Mutating a nanobody against a dCMP deaminase

The target was a zinc-binding CMP/dCMP deaminase from an unclassified Armatimonadota bacterium.

Target sequence: MKPSWDTYFIRMAHLAATRSTCLRRKVGAIIVKDQMVLSTGYNDTPRGVKNCGEGGCARCASDTPSGTSHDTCLCIHAEMNCVIQAAYHGVSVAGGTIYCTYLPCLNCAKTLLNVGIKRIVFEGHYPDPLSLELLTNANVELVRYAGEEVPT

Starting nanobody, numbered sequentially along the chain: QVQLVESGGGVVQPGRSLRLSCAASGSTFNIVMVGWYRQAPGKQRELVASILTGSGKTNYADSVKGRFTISRDNSKNTMYLQMNSLKPEDTAVYYCYAVKDNPRTSITYRLVRYWGQGTQVTVSS

Predicted starting complex, target first:
């Protein structure tokens, strides 16, 4: 039996997450429109910088308390990298759906709204009330996926 | 399907306190966030405070930080806004809201916002 489109694409977002070397959390995202994948992303350090598995971001390798040294985090979130990859290749994501393995953070949520994402499908927890506040108050469909865990 | 009823509004002098309550009834499982907005005459509705039902993590508007405290009583499906050191600029209609995780399919949920009717708070001498 065919999986639903949401199940299919959330599984692909998990596949993208497998590229991440982040020591705290491996995150994946994909942007889809008309059942076509427009972009993929995972959390990683910038191009030309050692990845987290190579020690490229000391903040991600530490237990540094939340709210400290935000300027020292070199990792770019999966959702942001997904948008950046589309921009890098000259692909518009307006009207698209993003599939994320976690709820987008506030900064990513702002970006997703402004690039014209109309539907956000995510898994997991609500880490911050402000991101959820922004997204539920915006003209975007916010959907939590609670299906079976995706095979790794 | 979720009904929200505010109470505790009224008229108070500057520097005094009020406690607002918001009682939720109906289909209240899967409420994931609750909070308060306010609207003063001639102004846009603004966020005051919110709290995640799972972690209890909060967010406050800068104008109320240190004076207002949001809290919940899970056993009563009720949330509260304790408003201390009230100022005339806190005069507004206060609305509670809830974000609920509504079933969309067997494996997906749509996040939907519900509003209360509002309660008037007036701070004047």
């Amino acid at each position: 039996m065919k999986p639903s489109w949401d199940t299919y694409f959330i599984r692909m977002a998990h596949l993208a997450a497998t590229r991440s070397t982040c020591l705290r959390r491996k995150v994946g995202a994909i942007i889809v429109k008309d059942q076509m994948v427009l972009s993929t992303g995972y959390n990683d350090t910038p191009r030309g910088v050692k990845n987290c598995g190579e020690g490229g971001c000391a903040r991600c390798a530490s237990d540094t308390p939340s709210g400290t040294s935000h300027d020292t985090c070199l990792c770019i979130h999966a959702e942001m990298n997904c948008v950046i990859q589309a921009a890098y290749h000259g692909v518009s994501v307006a009207g698209g759906t993003i599939y994320c393995t976690y709820l987008p953070c506030l900064n990513c949520a702002k970006t997703l709204l402004n690039v014209g994402i109309k539907r956000i499908v995510f898994e997991g927890h609500y880490p911050d009330p402000l991101s959820l506040e922004l997204l539920t108050n915006a003209n975007v469909e916010l959907v939590r996926y609670a299906g079976e865990e995706v095979p790794t | 399907q979720v009904q929200l009823v505010e109470s505790g509004g009224g008229v108070v002098q500057p520097g005094r306190s009020l406690r607002l309550s918001c009682a939720a009834s109906g289909s209240t499982f899967n409420i994931v966030m609750v909070g308060w907005y306010r609207q003063a005459p001639g102004k846009q509705r603004e966020l005051v405070a919110s709290i995640l039902t799972g972690s209890g993590k909060t967010n406050y508007a800068d104008s109320v930080k240190g004076r207002f405290t949001i809290s919940r009583d899970n056993s009563k499906n009720t949330m509260y806004l304790q408003m201390n050191s009230l100022k005339p600029e806190d005069t507004a209609v206060y609305y509670c809201y809830a974000v609920k995780d509504n079933p969309r399919t067997s494996i997906t949920y749509r996040l939907v916002r519900y509003w209360g009717q509002g309660t008037q708070v007036t701070v004047s001498s």

Every structure and binding outcome here was computed, and none was measured.

The first mutant combined T108D and R110Y in CDR3. Thr108 had rested against target Val143 and Tyr145, and Arg110 against target Glu141. Predicted binding was weaker. Asp108 lost Tyr145 and sat near the target's like-charged Asp6, Tyr110 only grazed target Leu142, and binder Leu111 lost its backbone hydrogen bond to Leu142. Charge repulsion and a loosened strand pairing may both have contributed.

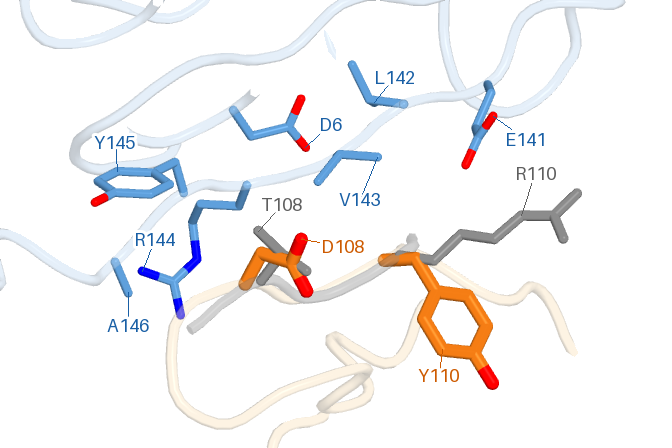
T108D and R110Y near target Asp6, Glu141 and Val143, with old side chains gray, new ones orange and target residues blue. In every panel, a dashed line is a polar contact in that particular model; the text follows the consensus of the predictions, so the two can differ.

V32M changed a CDR1 valine that touched target Tyr126. The modelled interface deteriorated. Methionine touched the same ring, so the contacts did not explain the loss.

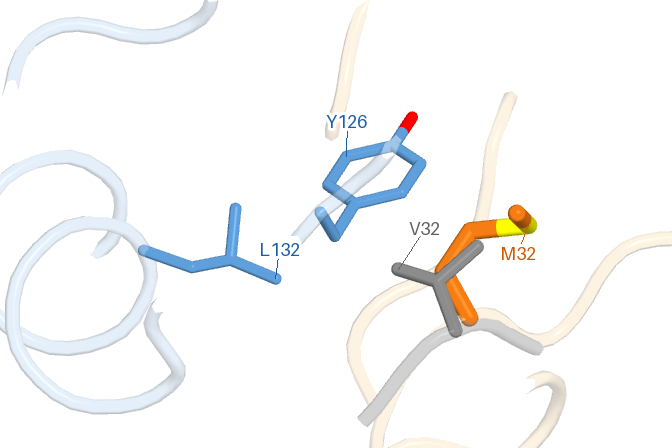
V32M beside target Tyr126 and Leu132.

T105S and R113K came next, both in CDR3. Thr105 had no steady contact, while Arg113 formed a salt bridge with target Glu133, hydrogen-bonded to its backbone and to Thr136, and touched Asn137. Predicted affinity was essentially unchanged. Ser105 also stayed free, and Lys113 kept the salt bridge and bonded to Thr136 and Asn137, suggesting that either long cation could serve this helix.

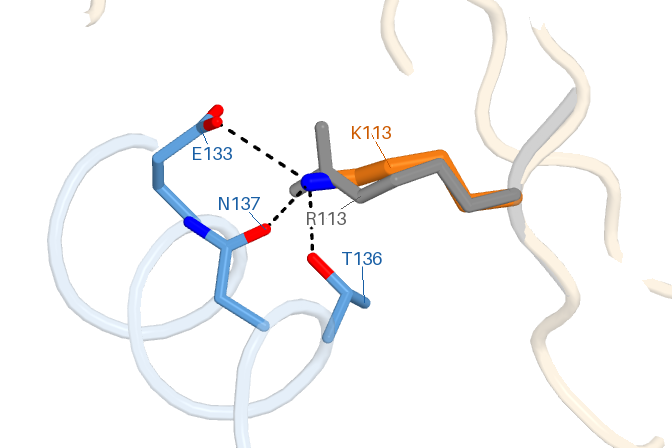
R113K with target Glu133, Thr136 and Asn137.

Y97W was paired with L111E in CDR3. Tyr97 had hydrogen-bonded to target Glu133, and Leu111 had nestled against target Phe122, Tyr126 and Leu142, bonding to the last through its backbone. Predicted binding was far weaker, and the nanobody could not be placed reliably. Burying a carboxylate in a hydrophobic patch was a plausible cause, as was losing the tyrosine hydroxyl.

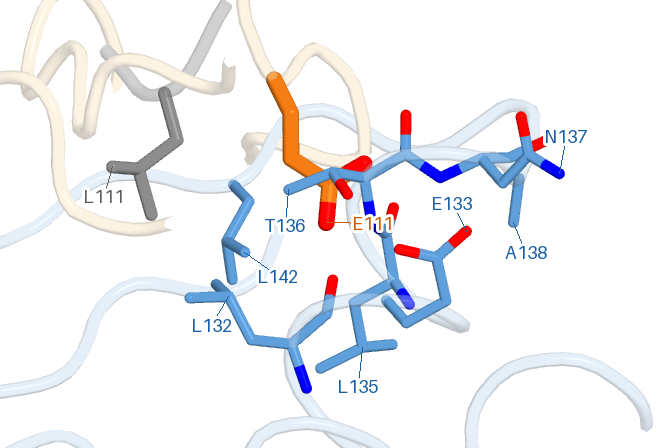
L111E laid onto the earlier design's pose, near target Leu132, Thr136 and Leu142.

R110I and R113H replaced two CDR3 arginines, one against target Glu141 and the other engaging target Glu133, Thr136 and Asn137. The modelled interface deteriorated sharply. Ile110 only brushed Leu142, His113 held just Thr136, and binder Leu111 again lost its backbone bond. Removing positive charge beside two glutamates probably hurt, though the mutations' shares could not be separated.

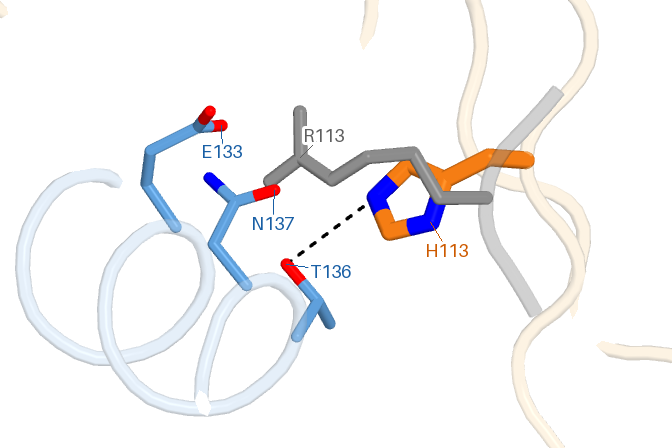
R113H with target Glu133, Thr136 and Asn137.

Y109F and L111V altered the stretch of CDR3 running along a target strand. Tyr109 had bonded to the backbone of target Arg144 and touched Arg144 and Ala146, while Leu111 met target Phe122, Tyr126 and Leu142. Predicted affinity was higher, and this mutant became the current lead. Phe109 retained the tyrosine's contacts, and Val111 gave up Tyr126 but kept the rest, including the backbone bond. Valine's preference for strands may have steadied the pairing, but neither mutation was tested alone.

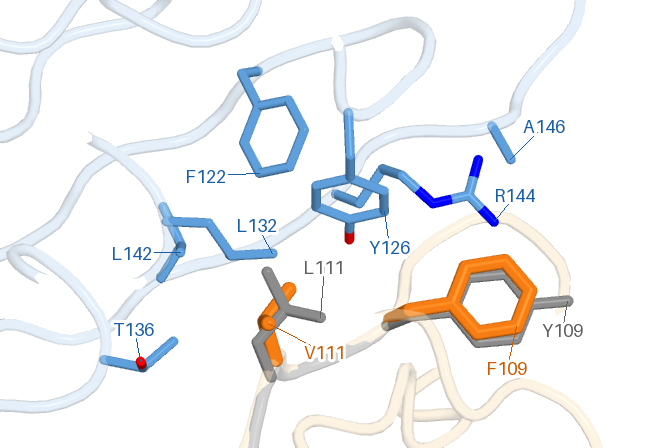
L111V and Y109F with target Phe122, Leu142, Arg144 and Ala146.

The next mutant carried M33D in CDR1 and S50Y in CDR2. Met33 had lain against target Pro129, Leu132 and Glu133, and Ser50 had scarcely reached Pro129 and Glu133. Predicted binding was much weaker. Asp33 only skimmed Leu132, Tyr50 met Pro129, and the nanobody shifted, breaking the hydrogen bond from framework Tyr37 to target Asn137. An acid near Glu133, extra bulk against the helix, or both likely displaced it.

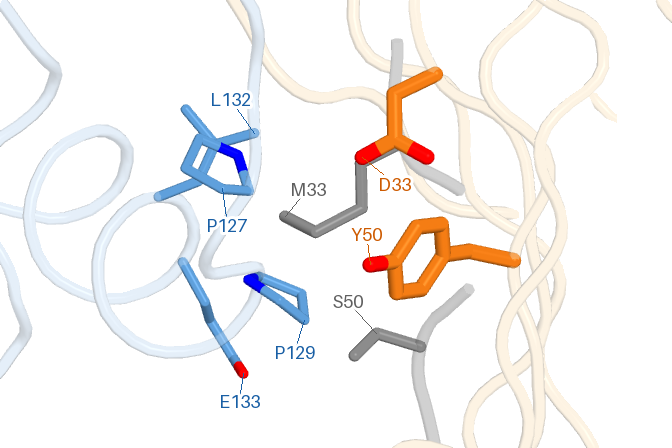
M33D and S50Y near target Pro129, Leu132 and Glu133.

L52F in CDR2 was combined with I107P in CDR3. Leu52 had touched target Tyr126, Asp128 and Pro129, while Ile107 touched target Tyr145 and Gly147 and bonded to the Ala146 backbone. Predicted affinity was lower. Both replacements kept those contacts, and Pro107 added target Glu148, but binder Lys57 lost a salt bridge with Asp128 and Tyr37 stopped resting against Glu133. The larger ring may have disturbed neighboring contacts.

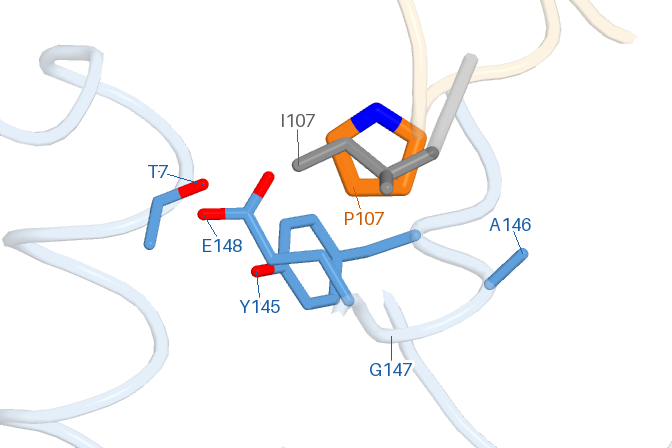
I107P with target Tyr145, Ala146, Gly147 and Glu148.

I107L swapped the same isoleucine, beside target Tyr145 and Gly147, for its isomer. The modelled interface held steady. Leucine kept both contacts and the Ala146 backbone bond, so the exact branching seemed unimportant.

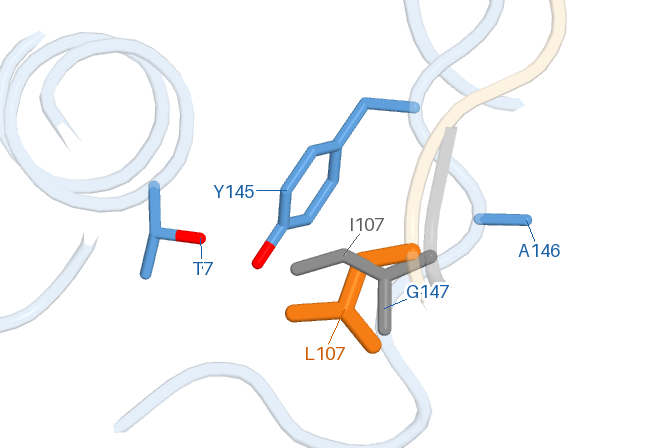
I107L with target Tyr145, Ala146 and Gly147.

D101S and R113G changed two charged CDR3 residues. Asp101 had formed a salt bridge with target Arg144 and a hydrogen bond with Tyr126, and Arg113 had done the same with target Glu133 and Thr136, respectively. Predicted binding was far weaker, with no dependable placement on the target. Neither replacement could form a salt bridge, which probably left the loop poorly anchored.

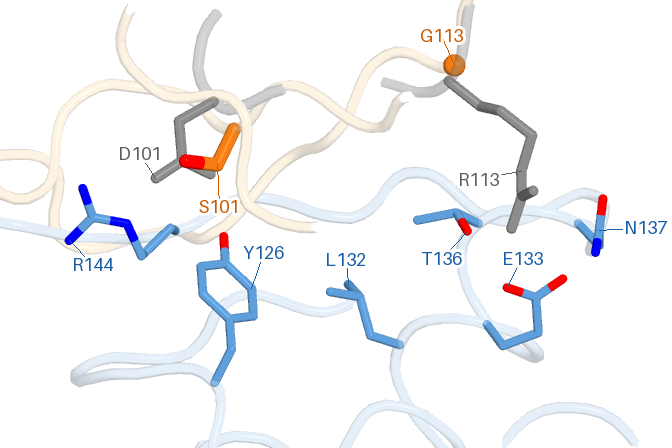
R113G and D101S laid onto the earlier design's pose, near target Tyr126, Glu133, Thr136 and Arg144.

D101E lengthened the acid that engaged target Tyr126 and Arg144. The modelled interface improved, making this mutant the current lead. Glu101 kept the hydrogen bond and salt bridge and also lay against Arg144, while binder Arg104 gained contact with target Val143. The extra methylene probably allowed a closer fit without sacrificing the charge.

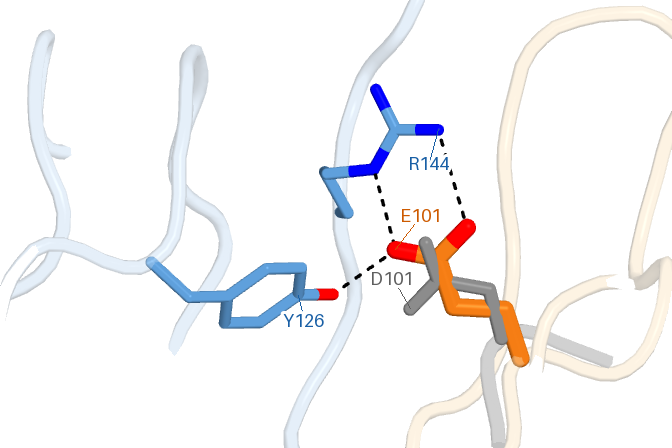
D101E with target Tyr126 and Arg144.

F109Y and R113K followed in CDR3. Phe109 had bonded to the target's Arg144 backbone and touched Ala146, and Arg113 held target Glu133, Thr136 and Asn137. Predicted affinity stayed about level. Tyr109 added contact with Arg144, and Lys113 kept the salt bridge and the bonds to Thr136 and Asn137. Either ring appeared acceptable, hinting that Val111 had mattered more in the earlier gain.

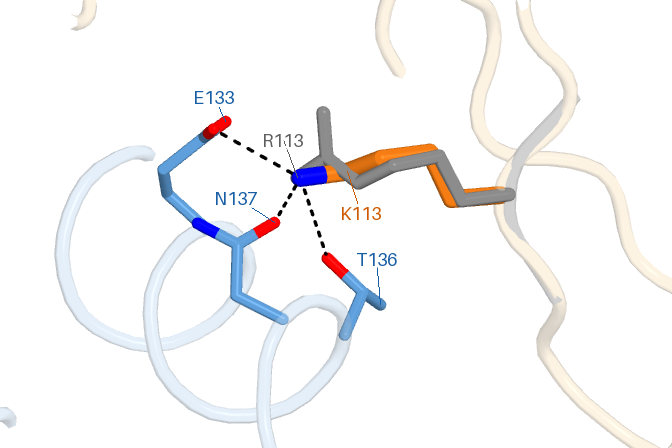
R113K beside target Glu133, Thr136 and Asn137.

N59D changed a CDR2 asparagine lying against target Pro129 and Leu130. Predicted binding was much the same. Aspartate kept both contacts, and binder Lys57 settled against target Asp128. Size seemed to matter more here than charge.

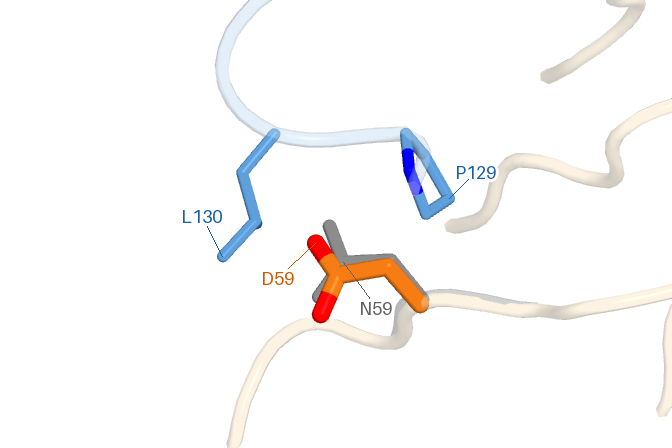
N59D with target Pro129 and Leu130.

L52F was then tested alone, replacing the CDR2 leucine against target Tyr126, Asp128 and Pro129. The modelled interface deteriorated. Phenylalanine reached the same residues, but binder Tyr37 again stopped resting against Glu133, and Lys57 left Pro129. The ring probably crowded this site, which could also account for the earlier loss alongside I107P.

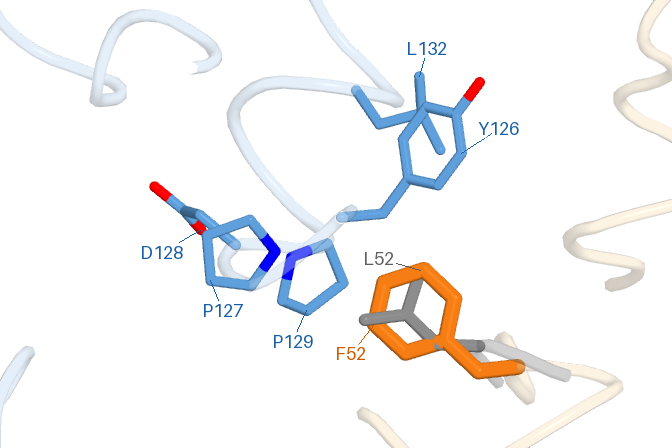
L52F with target Tyr126, Asp128 and Pro129.

V99W was combined with R113K in CDR3. Val99 had touched target Leu132 and Thr136, and Arg113 had bonded to target Glu133, Thr136 and Asn137. Predicted affinity was far lower. Trp99 kept the valine's contacts and hydrogen-bonded to Thr136, but Lys113 lost the salt bridge and binder Val111 came away from target Leu142. Since lysine had been tolerated in other mutants, the bulky indole was the likelier cause, perhaps wedging the loop off the target.

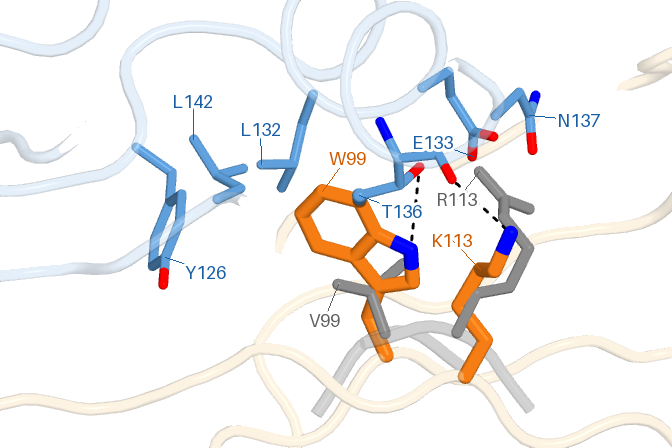
R113K and V99W near target Leu132, Glu133, Thr136 and Leu142.

The best design carried D101E, Y109F and L111V. Its interface was modelled with confidence, and its predicted binding was far stronger than that of the starting nanobody.

Final sequence: QVQLVESGGGVVQPGRSLRLSCAASGSTFNIVMVGWYRQAPGKQRELVASILTGSGKTNYADSVKGRFTISRDNSKNTMYLQMNSLKPEDTAVYYCYAVKENPRTSITFRVVRYWGQGTQVTVSS

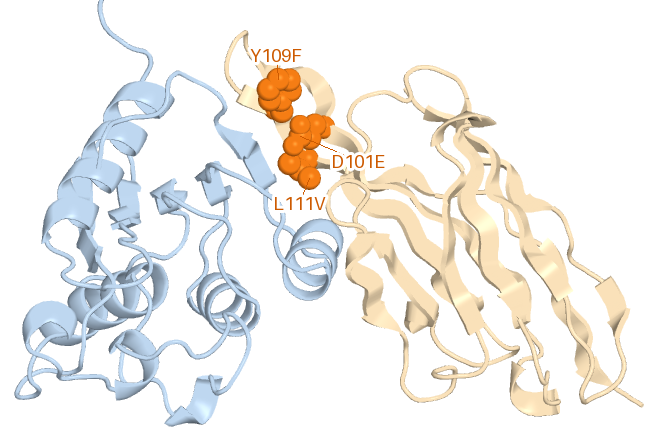
The final complex, with the target pale blue, the binder pale orange and side chains that differ from the start as orange spheres.

Overall, the predictions favored a CDR3 whose positions 107, 109 and 111 bonded backbone to backbone with target Ala146, Arg144 and Leu142. Isoleucine or leucine suited 107, phenylalanine or tyrosine 109, and a compact hydrophobic residue 111. Complementary charges flanked this pairing: glutamate at 101 for target Arg144, arginines at 104 and 110 for Glu141, and arginine or lysine at 113 for Glu133.

Around target residues 126 to 137, the predictions favored keeping the modestly sized hydrophobic Val32, Met33, Leu52 and Val99, with Tyr37 and Tyr97 hydrogen-bonding to Glu133. They disfavored methionine at 32 and phenylalanine at 52. On the less certain evidence of paired mutations, they also disfavored bulky rings at 50, 97 and 99, acids at 33, 108 and 111, and loss of charge at 101, 110 and 113.